Biochemist: The target is a DUF4248 domain-containing protein from Bacteroides heparinolyticus: MKSMKNFAEPDEVESWPVRPYSKSVLACAYAPEIGERSALNRLSRWLRQNTLLYQRLLQASYRPTQQIFTSKQVELIFEYLGRP

The starting binder is an antibody Fv, numbered sequentially along each chain: VH: DVQLQESGPSLVKPSQTLSLTCSVTGDSIKSEYWSWIRKFPGNRLEYMGYVLDDGLIGYNPSLKSRISITRDTSKNQYYLDLNSVTTEDTATYYCANSKGTYWGQGTLVTVSA VL: DIVLTQSPATLSVTPGNSVSLSCRASQSIVRNSHWYQQKSHESPRLLIKYASQNVSGIPSRFRGRGRGTRFRLSINSVETEDFGMYFCQQSIRDPLTFGGGTKLEIK

Computed backbone of the complex, before any changes:
Amino acid sequence: MKSMKNFAEPDEVESWPVRPYSKSVLACAYAPEIGERSALNRLSRWLRQNTLLYQRLLQASYRPTQQIFTSKQVELIFEYLGRP
Amino acid sequence: DVQLQESGPSLVKPSQTLSLTCSVTGDSIKSEYWSWIRKFPGNRLEYMGYVLDDGLIGYNPSLKSRISITRDTSKNQYYLDLNSVTTEDTATYYCANSKGTYWGQGTLVTVSA
Amino acid sequence: DIVLTQSPATLSVTPGNSVSLSCRASQSIVRNSHWYQQKSHESPRLLIKYASQNVSGIPSRFRGRGRGTRFRLSINSVETEDFGMYFCQQSIRDPLTFGGGTKLEIK
């Protein structure tokens, strides 16, 4: 569900606290201009093609088949990819 | 107070191996990801590769067949070996942490007959 | 590879004036654009991370913005110490790449 932004909000005020998120929620947040399947595929490619991040994720028990990122995994994703 | 310093020869002949050392003081290299970057004449920067805390290594694909990055945690040093160099490898070589917050001073390596 | 294209190649400015430098990515890197300054005979210095995040010790006159494929570095009231090279860099996927740089020089 998308809602219209408030007139007074700047584009980069969006806060993404470190906590668990579904993979689809984050994927769509990173790529709001494309469909969910494509967004998930893009995020999966980014994770695997960023060796610094991917190794840290594996050390934090990441599995490619996961549906939900843990708080630690989200912290790492935001550290290496930036917040959406 | 973290400091990085590159050391090694400033002149290397074509077809030889360029070998550099980065010495890190003020923190341990065990928990960071450490990188080599080079700057060519003409101000082009190239990210060469890095070594991870568990020994896993990532290389720029353009260098994959020629590059090796290793570390020695007891000496708090990491290393670059670049094989089969040509004059196109003449550059200033930097060591840095992968986040880019600490850099060495850089060392110019000239590849010349 | 993700190509970062910086423009202009050279930017001449009188100290006290403000400037804006551009970086365009060949594909979306979301906010994963970082900016470095390199003065003559010095190492690169990180100025801005993740498009707009401040870096400790960097003057507040340096500000970044952007998302997707278009990024800018602004320098308000350029000081003489600011002249040198500026590079954008992405770290969203391997290989990590730098832009070709913008030279900031005195007008």

Where do they meet?

Structural biologist: On a mostly helical target surface that includes Tyr30, Trp46, Gln49 to Leu52, Gln55, Arg56 and the tail from Glu79 to Pro84. All structures and changes in binding here are predictions, not measurements.

Biochemist: Light Val30, in CDR-L1, rests against target Tyr30 and Trp46. Would V30A tighten or loosen the grip?

Structural biologist: Tighten it greatly, by prediction, so this becomes the incumbent, the design to beat. Alanine keeps Trp46, though light Arg31 loses a backbone hydrogen bond to the target. The contacts don't explain the gain.

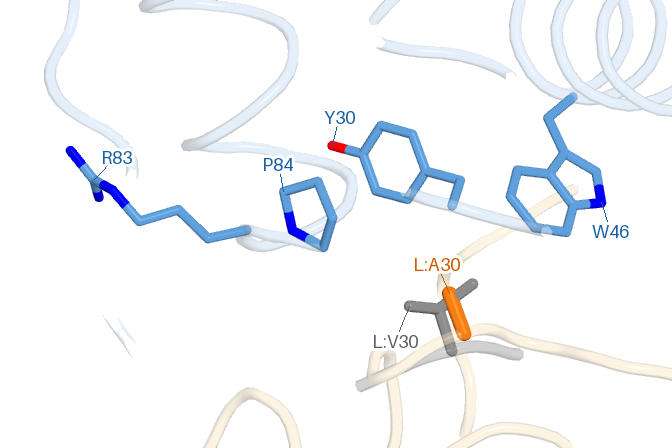
Light V30A by target Tyr30 and Trp46, with the old side chain gray, the new orange and the target blue. Throughout, dashed lines are the polar contacts of just the one model drawn; the discussion ignores those that don't recur across predictions.

Biochemist: Heavy Tyr33, in CDR-H1, touches target Leu52, Arg56 and Tyr80, hydrogen-bonding to Arg56. Does binding rise after Y33W?

Structural biologist: No, predicted binding falls sharply. Tryptophan loses Tyr80 and the hydrogen bond, perhaps because its larger ring fits poorly.

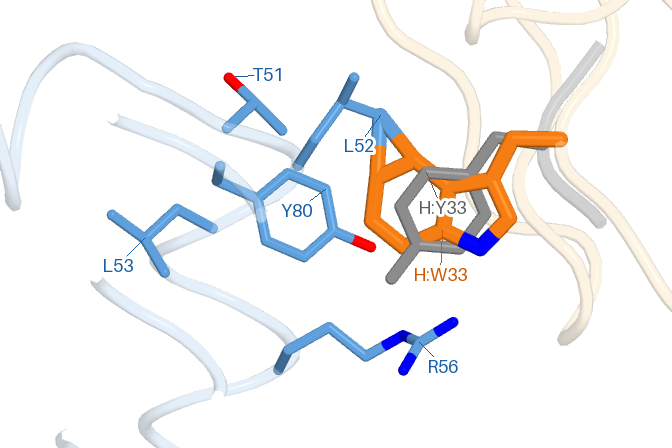
Heavy Y33W by target Leu52, Arg56 and Tyr80.

Biochemist: Heavy Y33F + light Y50D changes that tyrosine and one in CDR-L2, which hydrogen-bonds to target Glu79's backbone and covers Leu81 and Gly82. A weaker or stronger partner?

Structural biologist: Much weaker, the prediction says. Phenylalanine keeps the packing without the hydrogen bond, while aspartate retains only Gly82 and brings negative charge near Glu79. Either could be responsible.

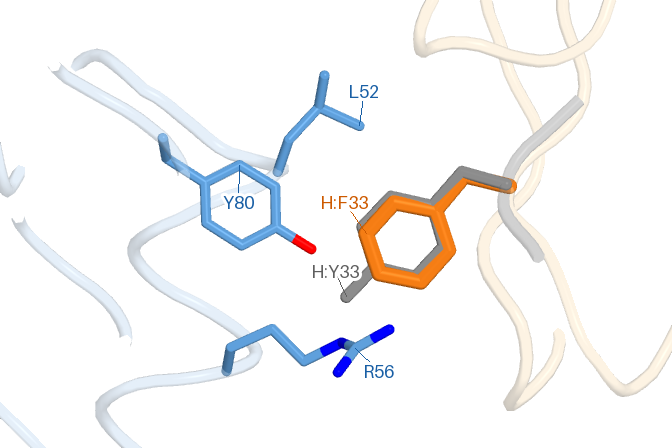
Heavy Y33F by target Leu52, Arg56 and Tyr80.

Biochemist: Light Ser28 grazes target Glu33, Arg42 and Trp46. Is S28R favourable?

Structural biologist: No, it is computed to be unfavourable. Arginine forms a salt bridge with Glu33 but also nears Arg42, where repulsion may outweigh it.

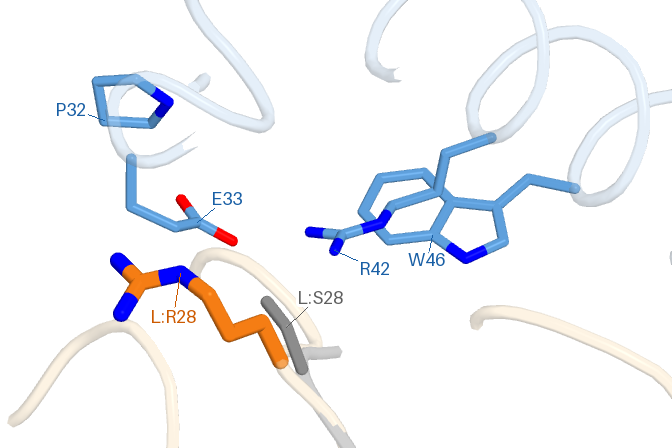
Light S28R by target Glu33, Arg42 and Trp46.

Biochemist: Light Arg93, in CDR-L3, packs and hydrogen-bonds with target Gln49, near the like charge of Arg45. True or false: R93Y would outperform the incumbent.

Structural biologist: False, it is expected to underperform badly. No reliable binding arrangement emerges, so the cause is uncertain.

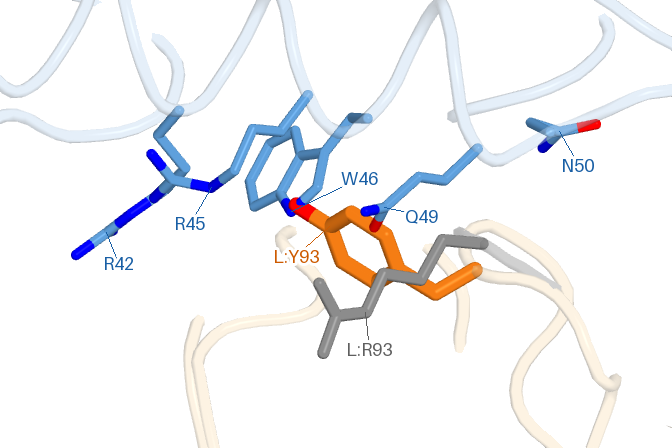
Light R93Y laid onto the incumbent's pose, by target Arg45, Trp46 and Gln49.

Biochemist: Heavy Leu56 lies against target Gln55, and heavy Ser98 brushes target Leu52. What does L56D + S98D do?

Structural biologist: Modelled binding becomes far weaker, with no trustworthy placement. Burying new carboxylates could be costly, but that is a guess.

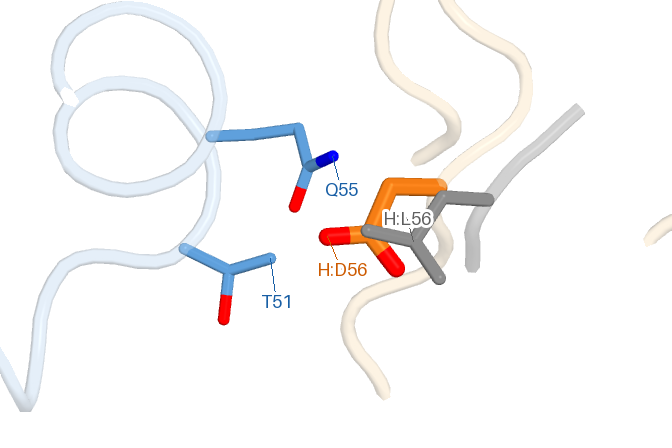
Heavy L56D laid onto the incumbent's pose, by target Thr51 and Gln55.

Biochemist: Heavy Asp54 hydrogen-bonds to target Gln59, and light Ala30 touches target Trp46. Would heavy D54E + light A30P tighten or loosen the grip?

Structural biologist: Neither, on the prediction, so the incumbent stays. Glutamate finds no lasting contact, while proline reaches target Tyr30 and Trp46. Both may be harmless, or they may cancel.

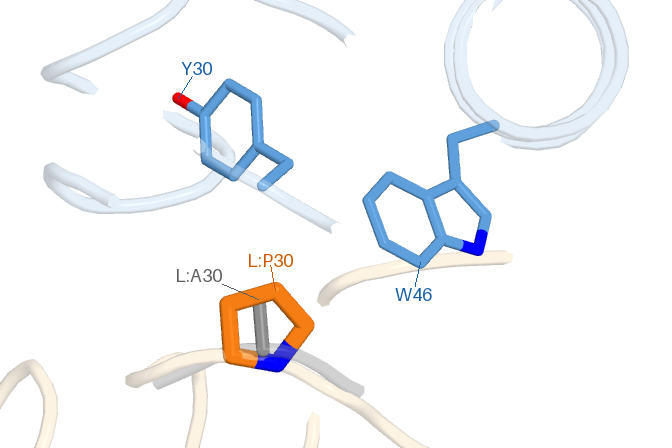
Light A30P by target Tyr30 and Trp46.

Biochemist: Light Ile92 leans on target Trp46, its backbone hydrogen-bonded to Asn50, while light Ser28 is peripheral. Does binding rise after S28Y + I92M?

Structural biologist: No, it is predicted to fall steeply. The complex is too uncertain to show which swap is responsible.

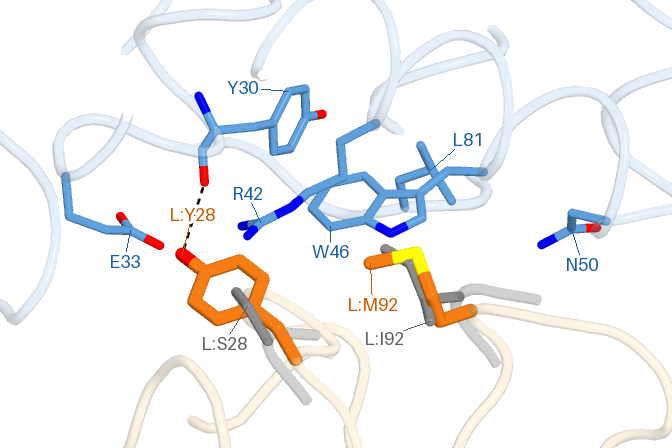
Light S28Y + I92M by target Glu33, Arg42, Trp46 and Asn50.

Biochemist: Heavy D54S + light Y50R replaces the partner of target Gln59 and the ring over target Leu81. Weaker or stronger?

Structural biologist: Far weaker, it appears from the model. Serine loses Gln59. Arginine keeps the Glu79 backbone bond but leaves Leu81, and the binder shifts, costing light Asn32 its Leu81 hydrogen bond. New contacts with target Glu12 apparently cannot compensate.

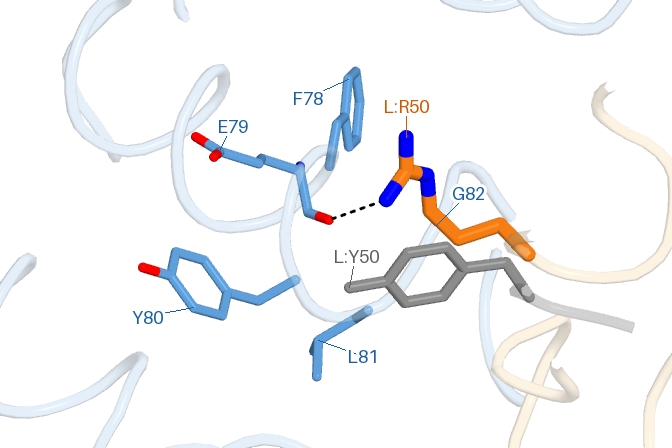
Light Y50R by target Glu79, Leu81 and Gly82.

Biochemist: Light Arg31 only skims target Arg83 and Pro84. Is R31K favourable?

Structural biologist: No, unfavourable by prediction. Lysine keeps the charge and settles against Pro84, so the contacts leave the loss unexplained.

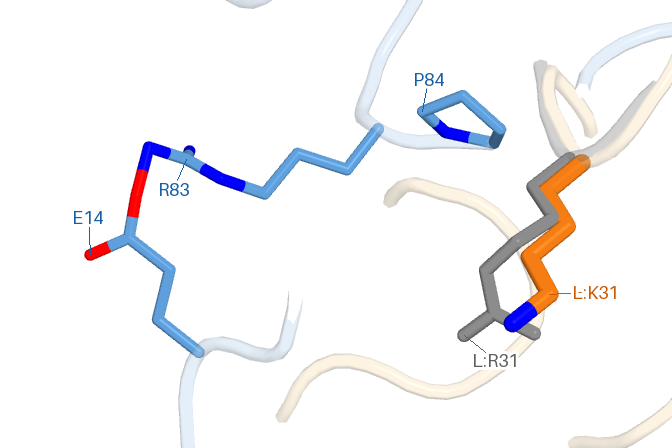
Light R31K by target Arg83 and Pro84.

Biochemist: Heavy Asp53 forms a salt bridge with target Arg56, and light Arg93 still holds target Gln49. True or false: heavy D53N + light R93I would outperform the incumbent.

Structural biologist: True, by a wide predicted margin, and it takes over. Asparagine gives up the bridge, while isoleucine packs against Trp46 and Gln49. Nonpolar contact and relief from target Arg45's repulsion may help, though neither swap is isolated. Tyrosine also removed that charge, so shape probably matters.

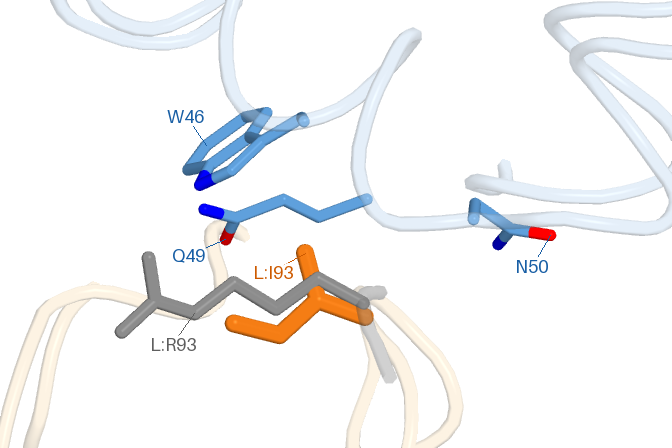
Light R93I by target Trp46, Gln49 and Asn50.

Biochemist: Heavy Leu56 now touches target Leu52 and Gln55, and light Ser91's backbone hydrogen-bonds to target Asn50. What follows from heavy L56M + light S91D?

Structural biologist: Computed binding becomes much weaker. Both keep those contacts, but light Arg31 loses target Pro84 and light Asn32 its hydrogen bond to target Leu81. The added charge may disturb its neighbours, though methionine cannot be cleared.

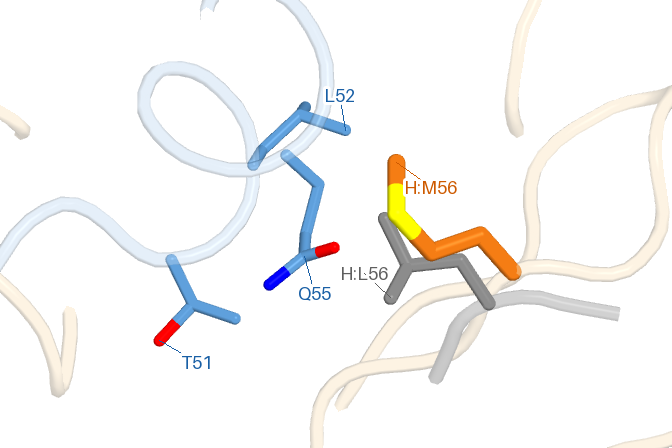
Heavy L56M by target Thr51, Leu52 and Gln55.

Biochemist: Heavy Leu52, in CDR-H2, meets the target's own Leu52, and light Ser28 remains at the rim. Would heavy L52A + light S28P tighten or loosen the grip?

Structural biologist: Neither, the model suggests. Alanine nearly loses contact, while proline meets target Arg42. That leucine may contribute little, or proline may compensate.

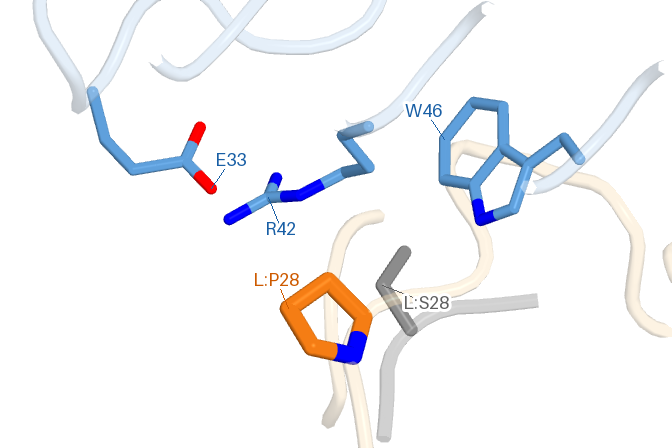
Light S28P by target Glu33, Arg42 and Trp46.

Biochemist: Heavy Gly58 has no regular target contact, and light Ser91 has its backbone bond. Does binding rise after heavy G58Y + light S91G?

Structural biologist: No, predicted binding stays about flat. Tyrosine reaches target Thr51, and glycine keeps the bond to target Asn50, which needs no side chain.

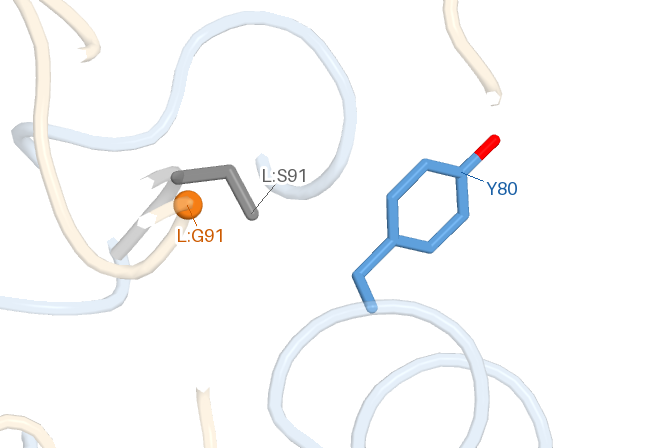
Light S91G by target Tyr80.

Biochemist: Light Arg31 now rests on target Pro84, and light Ile92 on target Trp46. Is R31Y + I92L a weaker or stronger partner?

Structural biologist: Much weaker, by prediction. Both contacts survive, and leucine adds target Leu81, so the contacts offer no explanation.

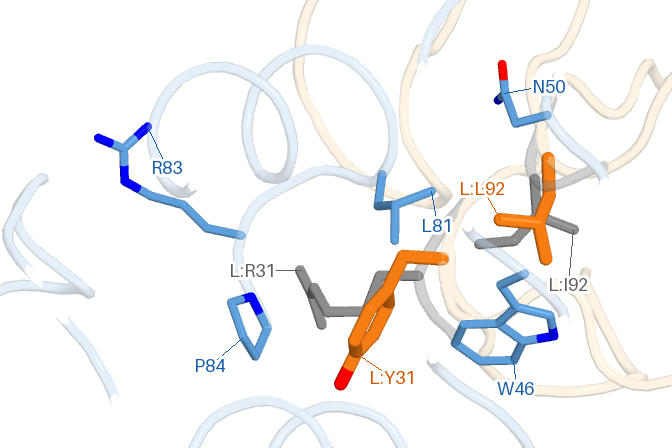
Light R31Y + I92L by target Trp46, Leu81 and Pro84.

Biochemist: Heavy Leu52 still touches target Leu52, while light Leu96, in CDR-L3, has no stable contact. Is heavy L52Y + light L96F favourable?

Structural biologist: Yes, it is predicted to be favourable and becomes the incumbent. Tyrosine merely brushes target Arg56, while phenylalanine reaches target Leu52. Covering that nonpolar side chain may help, but the credit can't be divided.

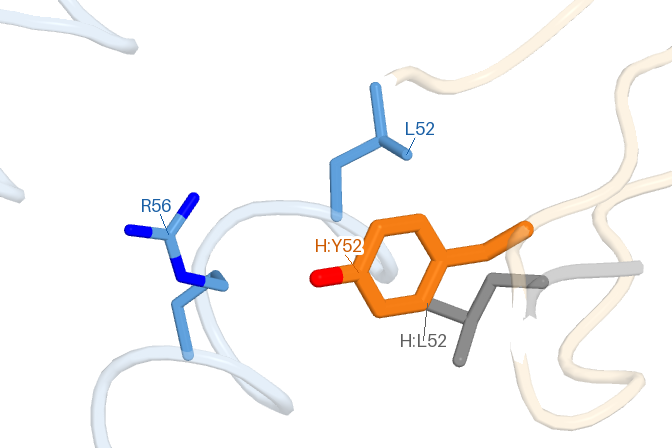
Heavy L52Y by target Leu52 and Arg56.

Biochemist: Heavy Tyr33 now contacts target Leu52 and Tyr80, and heavy Tyr50 also meets that leucine. True or false: heavy Y33N + Y50H would outperform the incumbent.

Structural biologist: False, the two are expected to roughly tie. Asn33 hardly touches the target, histidine keeps Leu52, and heavy Asn53 gains a hydrogen bond to target Arg56. A ring at heavy 33 seems dispensable in this setting.

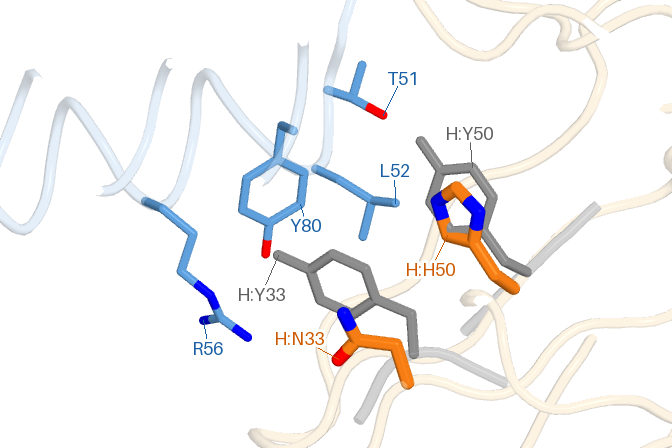
Heavy Y33N + Y50H by target Leu52, Arg56 and Tyr80.

Biochemist: Which design is best overall?

Structural biologist: The one carrying heavy L52Y + D53N and light V30A + R93I + L96F, with a confidently modelled interface and far better predicted binding than the start: VH: DVQLQESGPSLVKPSQTLSLTCSVTGDSIKSEYWSWIRKFPGNRLEYMGYVYNDGLIGYNPSLKSRISITRDTSKNQYYLDLNSVTTEDTATYYCANSKGTYWGQGTLVTVSA VL: DIVLTQSPATLSVTPGNSVSLSCRASQSIARNSHWYQQKSHESPRLLIKYASQNVSGIPSRFRGRGRGTRFRLSINSVETEDFGMYFCQQSIIDPFTFGGGTKLEIK

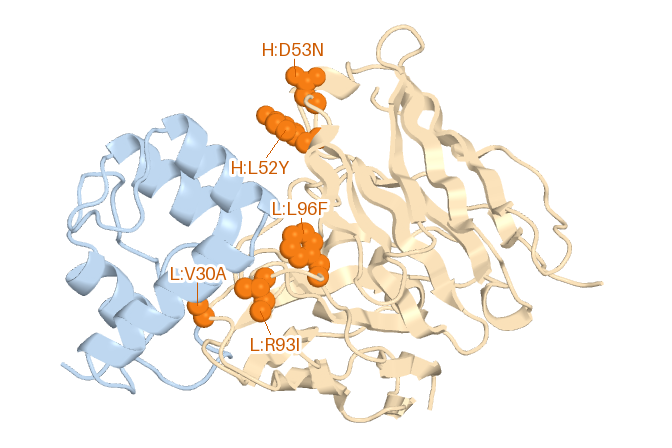
The final complex, target pale blue and binder pale orange, with side chains that differ from the start as orange spheres.

Biochemist: What does this target want from a binder?

Structural biologist: The predictions favour compact nonpolar side chains around target Trp46: alanine at light 30 and isoleucine at light 92 and 93. They favour rings around target Leu52, from light Phe96 and heavy Tyr33 and Tyr50, although the heavy pair tolerates asparagine and histidine together. Heavy Leu56 covers target Gln55.

Hydrogen bonds carry much of the rest. Light 91, 92 and Asp94 hold target Gln49 to Thr51, while light Asn32 and Tyr50 hold the backbone of target Glu79 to Leu81. Arginine is preferred at light 31.

Avoid tryptophan at heavy 33 and, in the light chain, arginine at 28, lysine at 31 and tyrosine at 93. Be wary of replacing light Tyr50 or Ile92, or adding aspartates within the interface, though that evidence comes only from paired swaps.